Designing a minibinder against a ParB/Sulfiredoxin domain-containing protein

An exposed β-strand offers backbone groups that need hydrogen-bond partners, while the side chains around it may be greasy, polar or charged. A binder has to accommodate all of these at once. That was the problem posed by this site on a ParB/Sulfiredoxin domain-containing protein from Alphaproteobacteria.

Target sequence: MQTLKIKRYRVPVIGLQKHVDPLKGRLWGCDAITEAEIRTAVAARQFETEAWDSASANLQGPSGRDFHIRRVAHFVESGLPNDKHSIQLDLQRQPDGSEIGVMNGNHRIAAAIVRGDAHVEALLYVWDRVDISRLLPGAVET

Starting minibinder, 64 residues: DRALKRQIRKIAYEAYEAAYEDSDKPDKDITVDVERISDTSANVIVSVGGKIVERQEIKWNDKD

A model of the two together, with the target as the first chain:
């Protein structure tokens, strides 16, 4: 018997950063992206307003780096939407050993980091025996 | 078990979407209970607010 719950939480960004940091570039297969590069793109109004299309193979690897910068810059400028397509976090051990996976919202998490946001709204996929307060101290169900 | 968990997450998200359409921030718990039948099949029970709203058998390929 296995149980999965979906719960909506307000999650401290500092705590989330202990598990995931998309600016490292690893998940996108590119060199790490700096906060300064994001702020430069914002100042230059270099925004990518179209959502990530996972079918586009040319966005994975070094050639996609500029797209990711512009996509993060878009959310830094416009803010993070609070809708049903929020950041989605899978609270289980990932193949790389991390304890939280990002199912959706890597660019939004990166933007929250650059903005210095204290919290993000997220859907948590909570498998049985997972202790949310241990993984994400200070996260509050909303 | 990755193929199974992917299907479970999809089922859970679909239940969340349905509840979200009824409310901007649904405060009812969405729970998916999974009882494995075989290496490639399981019973799935979806509950919203503690009430069962769906029961189905799912099957997947053994290649995840």
């Amino acid at each position: 018997m296995q149980t999965l719950k979906i719960k909506r939480y307000r999650v401290p960004v500092i705590g989330l950063q202990k598990h995931v940091d998309p600016l490292k570039g690893r998940l996108w297969g590119c060199d790490a992206i700096t906060e300064a590069e994001i702020r430069t793109a914002v100042a230059a109004r270099q925004f990518e307003t179209e959502a990530w299309d996972s079918a586009s193979a040319n966005l994975q690897g070094p050639s996609g780096r500029d797209f990711h910068i512009r996509r993060v810059a878009h959310f830094v400028e416009s803010g993070l939407p609070n809708d049903k397509h929020s950041i989605q976090l899978d609270l289980q051990r990932q193949p790389d050993g991390s304890e939280i996976g990002v199912m959706n919202g890597n660019h939004r998490i990166a933007a929250a980091i650059v903005r210095g946001d204290a919290h993000v709204e997220a859907l948590l996929y909570v498998w049985d025996r997972v202790d949310i307060s241990r993984l994400l101290p200070g996260a509050v169900e909303t | 078990d990755r193929a199974l968990k992917r299907q479970i997450r999809k089922i859970a998200y679909e239940a969340y979407e349905a509840a979200y359409e009824d409310s901007d921030k649904p405060d009812k718990d969405i729970t998916v209970d999974v009882e494995r039948i075989s290496d490639t099949s399981a019973n799935v029970i979806v509950s919203v607010g503690g009430k069962i709203v769906e029961r189905q058998e799912i099957k997947w390929n053994d290649k995840d």

The binder's first strand paired with the target's backbone at Gln2, Leu4 and Ile6, and its first helix lay across target side chains including Leu4, Leu123, Tyr125 and Trp127. All structures and all gains or losses in binding were computed, and none was checked by experiment. Each variant carried mutations in the binder and was compared with the baseline, the best design up to that point.

1. R9L and I30Y were made together. In the helix, Arg9 had lain against target Leu4, Met103, Tyr125 and Trp127 and formed a salt bridge with Asp90; in the strand, Ile30 had paired with the backbone of target Ile6. The variant came out far behind in the prediction. No reliable bound arrangement emerged, so the loss could not be traced to particular contacts or to either mutation.

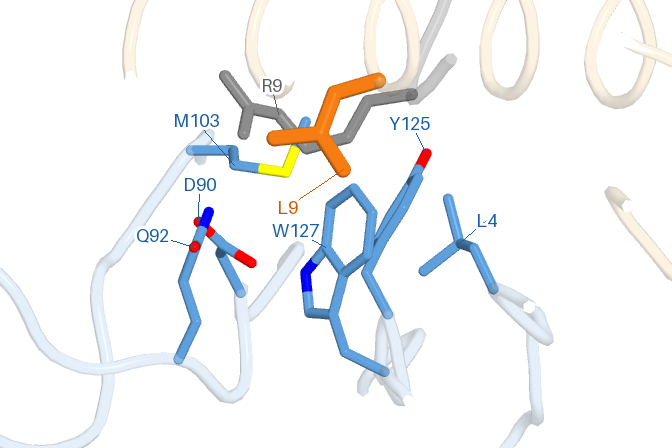
R9L is shown with the old side chain in gray, the new one in orange, and target Leu4, Asp90, Gln92, Met103, Tyr125 and Trp127 in blue. Throughout, dashed lines are the polar contacts of just the one model drawn; the description keeps to bonds found in a majority of the models.

2. V34L lengthened a strand residue that had both touched target Gln2 and made a backbone hydrogen bond with it. The prediction put this variant far behind the baseline. Leu34 kept the hydrogen bond but lost the packing, which suggested that the longer side chain fitted poorly at this end of the strand.

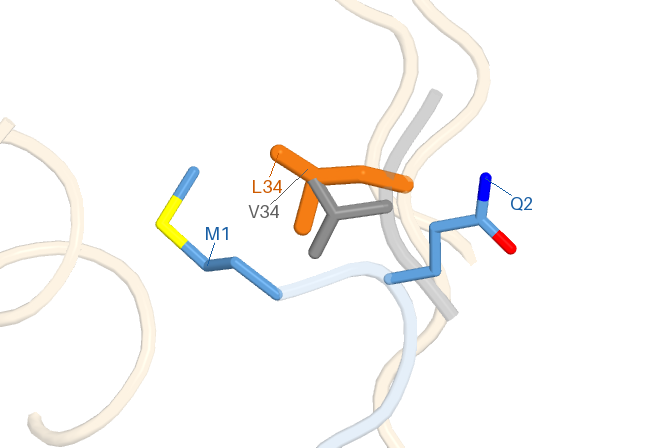
V34L is shown beside target Met1 and Gln2.

3. V34A shortened the same valine, with its backbone bond and packing against target Gln2. This variant came out ahead in the prediction and became the baseline. Ala34 retained only the backbone bond, while binder Lys5 gained contact with Gln2. Since leucine had also given up valine's packing, size was the likelier distinction: a methyl group may have let Gln2 settle against the helix.

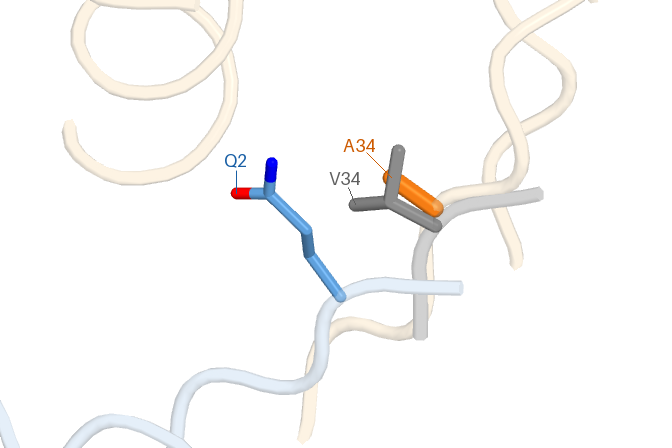
V34A is shown beside target Gln2.

4. I8V trimmed a helix residue resting on target Leu4 and Trp127, and T31I replaced a strand threonine resting on target Lys5. In the prediction, the pair came out about level with the baseline and was not kept. Both new residues retained those partners, while binder Arg9 gained packing against target Asp90, and binder Ile30 against target Ile6. The modest changes in shape were apparently tolerated.

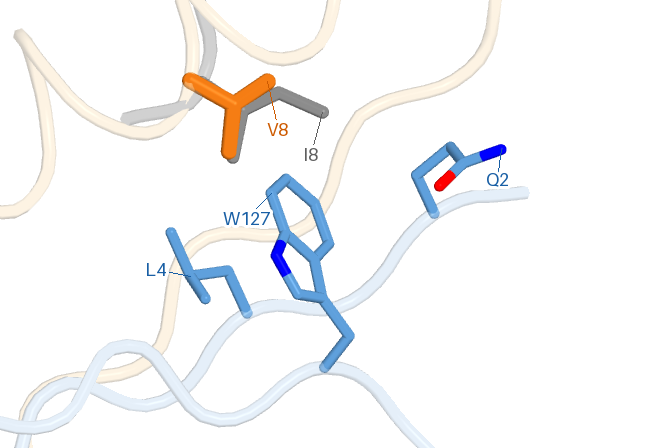
I8V is shown with target Gln2, Leu4 and Trp127.

5. Y13Q was combined with V32I. In the helix, Tyr13 had contacted target Gln88, Leu123 and Tyr125 and hydrogen-bonded to the Lys84 backbone; Val32 had paired with the backbone of target Leu4. The predicted result was roughly a tie, and the baseline stood. Ile32 preserved the pairing, Gln13 hydrogen-bonded to Gln88, and binder Arg9 lost contact with Leu4 and Tyr125. The new polar bond may have offset the lost contacts.

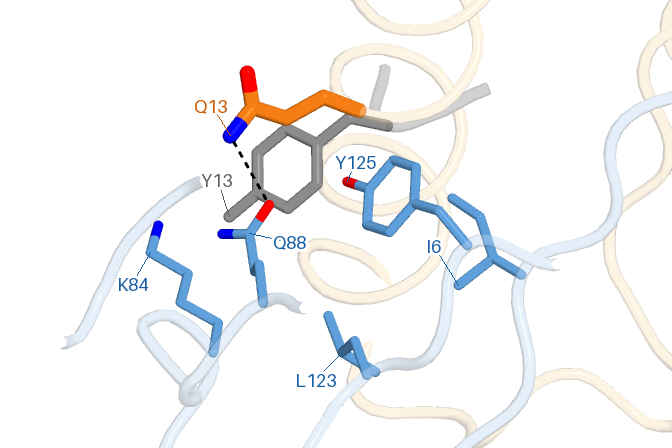
Y13Q is shown among target Ile6, Lys84, Gln88, Leu123 and Tyr125.

6. L4I altered a helix residue that had only grazed target Gln2, and T31V removed the hydroxyl from the threonine beside target Lys5. Together they came out behind in the prediction. Ile4 and Val31 touched the target much as their predecessors had, so the contacts did not explain the loss.

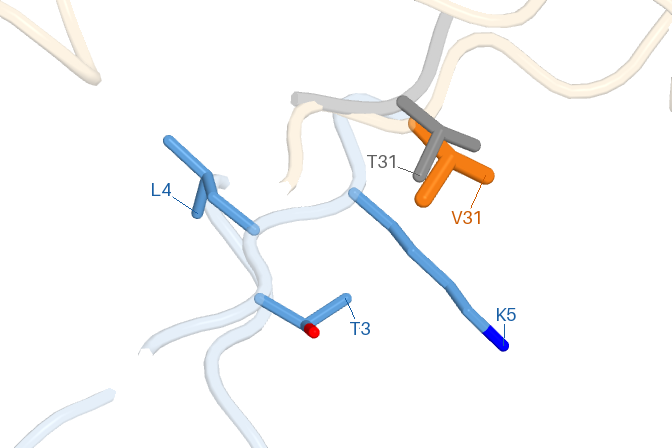
T31V is shown with target Thr3, Leu4 and Lys5.

7. E21D and I30W changed a helix glutamate that had formed a salt bridge with target Lys84 and the strand isoleucine paired with target Ile6. This variant fell far behind in the prediction. Both interactions survived, and although binder Arg9 lost contact with target Leu4, that had also happened in variant 5. The bulky indole may have been hard to accommodate, but its effect was not separated from that of E21D.

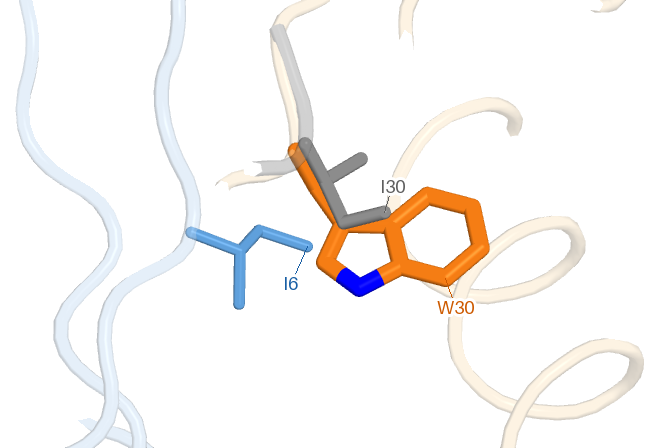
I30W is shown beside target Ile6.

8. D27N and D29E changed the loop between helix and strand. Asp27 had made no lasting contact, and Asp29 had sat near the like charge of target Glu141. The pair came out ahead in the prediction and joined V34A in the baseline. Asn27 lay against target Lys7, Arg8 and Thr142, hydrogen-bonding to Thr142 and the Arg8 backbone, while Glu29 packed against target Lys5 and formed a salt bridge with it. Binder Tyr20 and Lys25 gained contact with Arg8, and binder Tyr16 bonded to the target's Lys84 backbone, although Arg9 and Tyr13 in the helix lost some packing. A neutral amide and a longer-reaching acid plausibly helped the loop dock, but neither was tested alone.

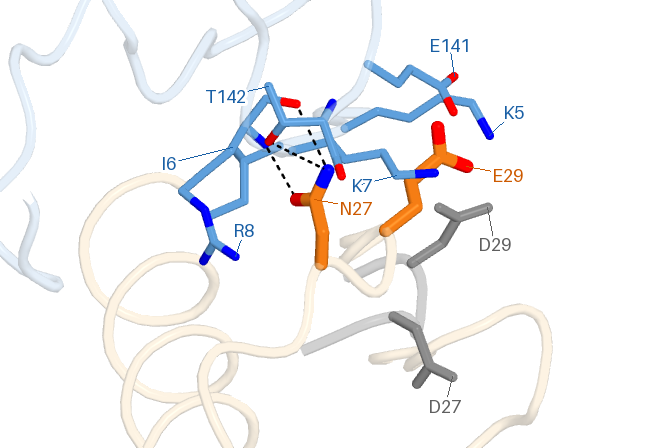
D27N and D29E are shown with target Lys5, Ile6, Lys7, Arg8, Glu141 and Thr142.

9. K5H came with K28Q. Binder Lys5 had touched target Gln2 and Trp127 and hydrogen-bonded to Gln92, whereas Lys28 had merely brushed target Ile6 and Lys7. The variant was neither clearly ahead nor behind in the prediction and was set aside. His5 hydrogen-bonded to both glutamines and stayed on Trp127, apparently standing in for lysine. Gln28 remained peripheral, and binder Lys25 lost its backbone bond to target Arg8.

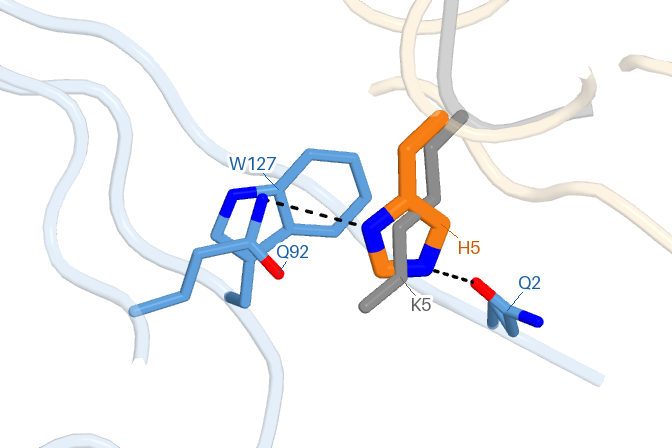
K5H is shown with target Gln2, Gln92 and Trp127.

10. R9I and Y13W replaced the arginine lying on target Met103, Tyr125 and Trp127 and the tyrosine that touched target Gln88 and Leu123 and bonded to His85. The prediction placed the variant about even with the baseline, which was retained. Both new residues preserved the packing, though the His85 bond disappeared, as did the bond from binder Tyr16 to target Lys84. Position 9 therefore seemed to depend more on nonpolar contact than on charge.

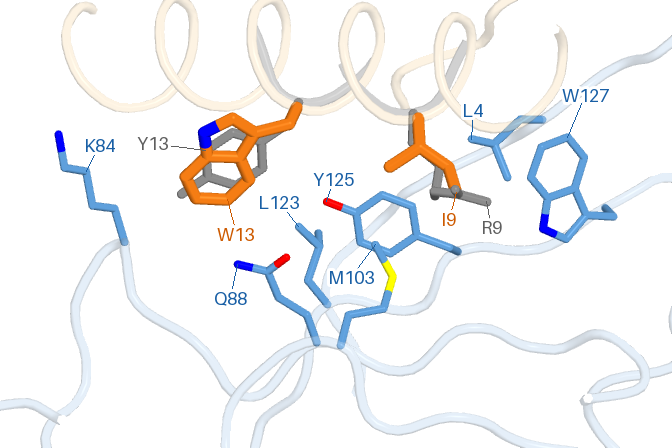
Y13W and R9I are shown among target Leu4, Lys84, Gln88, Met103, Leu123, Tyr125 and Trp127.

11. K5F and R9K changed two helix residues that shared target Trp127, the lysine also reaching Gln2 and Gln92, and the arginine Met103 and Tyr125. Predicted binding hardly moved, and neither mutation was kept. Phe5 contacted the same partners without the hydrogen bond. Lys9 maintained the packing and added a salt bridge to target Asp90, while binder Tyr16 lost its bond to target Lys84. Gains and losses may have cancelled.

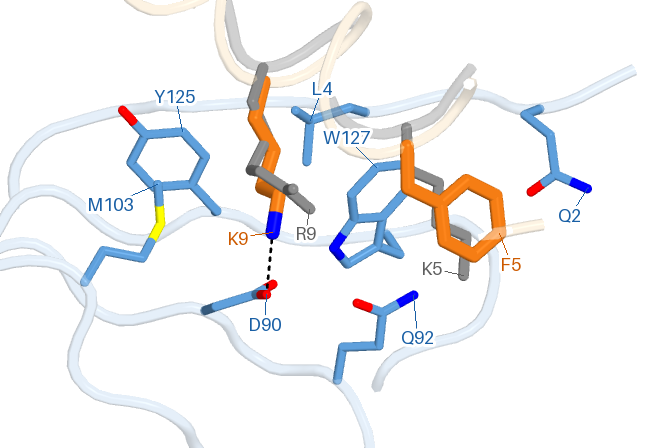
R9K and K5F are shown among target Gln2, Leu4, Asp90, Gln92, Met103, Tyr125 and Trp127.

12. K25D reversed the charge of a loop residue whose backbone had bonded to target Arg8, and T31I again replaced the threonine against target Lys5. The variant finished about level in the prediction, leaving the baseline unchanged. Asp25 made no persistent contact, and Ile31 stayed on Lys5 while binder Glu29 lost its packing there. The bond from position 25 appeared dispensable, as in variant 9.

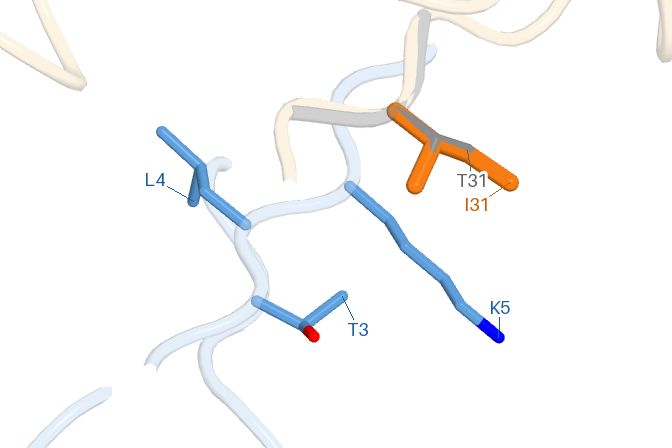
T31I is shown with target Thr3, Leu4 and Lys5.

13. Y13D alone removed the side chain that had touched target Gln88 and Leu123 and bonded to His85. It roughly tied with the baseline in the prediction and was not adopted. Asp13 instead contacted and hydrogen-bonded to target Tyr125. Elsewhere in the binder, Ala12 and Asn27 gained contacts while Arg9 and Tyr20 lost some, suggesting that the interface could adjust around a much smaller residue.

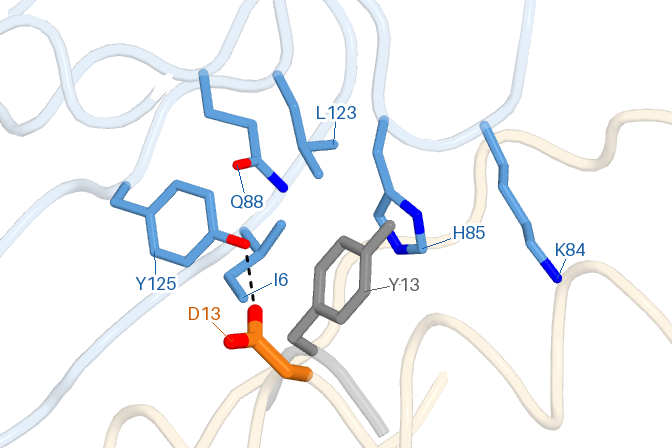
Y13D is shown among target Ile6, Lys84, His85, Gln88, Leu123 and Tyr125.

14. N27D restored the acid where asparagine had engaged target Lys7, Arg8 and Thr142, and V32P replaced the valine paired with target Leu4. The prediction left this variant far behind, without a trustworthy model of the complex. Proline lacks a backbone amide hydrogen and probably disrupted strand pairing, although losing Asn27 may also have contributed.

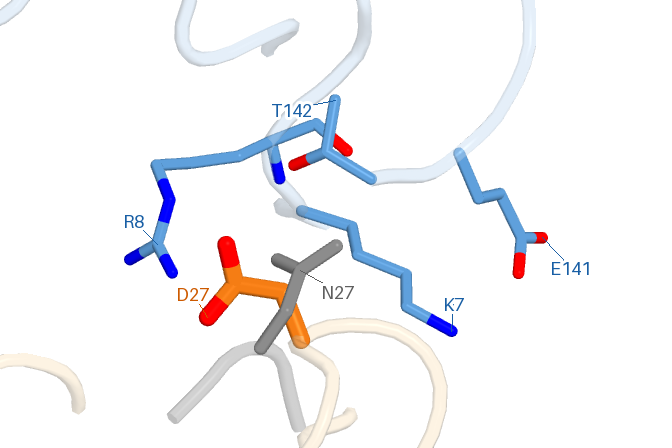
N27D is shown with target Lys7, Arg8, Glu141 and Thr142, with the variant superimposed on the earlier design's pose.

15. Y20R replaced a helix tyrosine that had rested on target Arg8, Asp83 and Lys84 and bonded to the Lys84 backbone. The outcome was about even in the prediction, so the baseline stayed. Arg20 scarcely reached Lys84, and binder Tyr16 and Glu21 lost their hold on that residue too. The contacts did not explain why this cost so little.

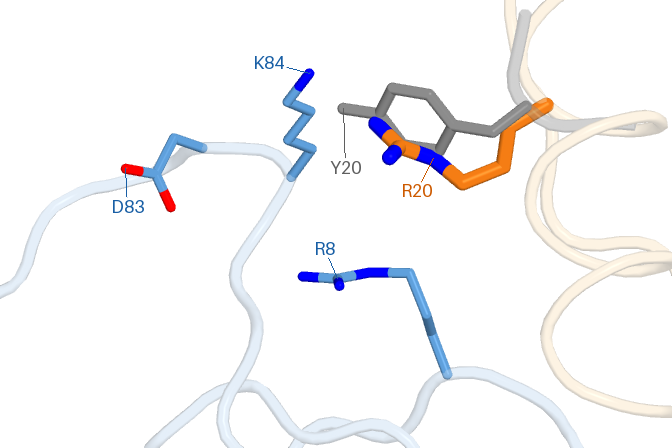
Y20R is shown with target Arg8, Asp83 and Lys84.

16. Y20M replaced the same tyrosine beside target Arg8, Asp83 and Lys84, while E29G removed the side chain salt-bridged to target Lys5. The combination came out behind in the prediction. Met20 found no stable partner, Gly29 only skimmed target Ile6 and Lys7, and binder Tyr16 and Glu21 again let go of Lys84. Because similar losses around Lys84 had been tolerated in variant 15, the missing Glu29 salt bridge or a floppier loop was the likelier cause, though E29G was not isolated.

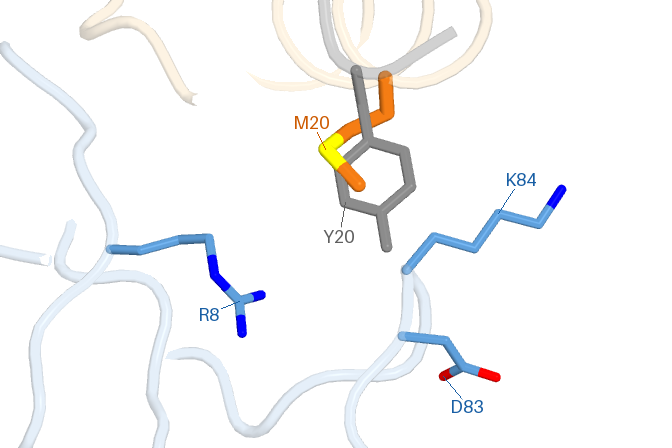
Y20M is shown with target Arg8, Asp83 and Lys84.

The best design was variant 8, carrying D27N, D29E and V34A. It came out far ahead of the starting design in the prediction, and its interface was modelled with confidence.

Final sequence: DRALKRQIRKIAYEAYEAAYEDSDKPNKEITVDAERISDTSANVIVSVGGKIVERQEIKWNDKD

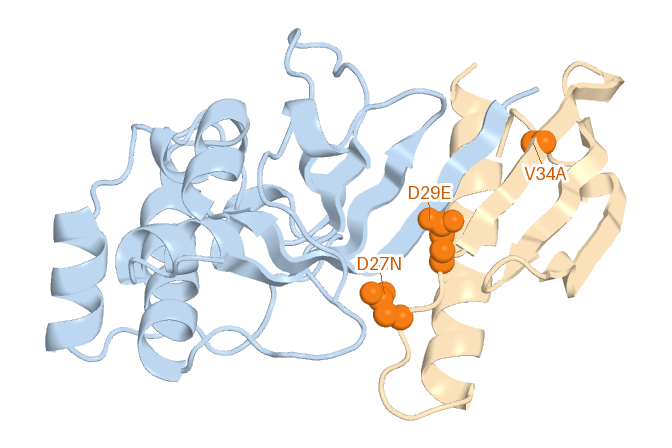
The final complex is shown with the target in pale blue, the binder in pale orange, and the side chains changed by D27N, D29E and V34A as orange spheres.

For this target, the predictions favored a binder strand whose positions 30, 32 and 34 paired with the target's backbone, with a small alanine at 34. In the loop they favored a neutral amide at 27, beside target Arg8 and Thr142, together with an acid at 29 long enough to reach target Lys5. Along the helix, Ile8, Ala12 and Tyr16 covered nonpolar target residues, though the last two were never varied. Position 9 lay on target Met103, Tyr125 and Trp127 and accepted arginine, lysine or isoleucine, all of which offer substantial hydrocarbon surface. Binder positions 5, 13 and 20 tolerated quite different chemistry without predicted gain.

The predictions argued most directly against leucine at binder position 34. On the less certain evidence of paired mutations, they also disfavored large aromatic residues at 30, proline at 32, glycine at 29, and the combination of L4I with T31V.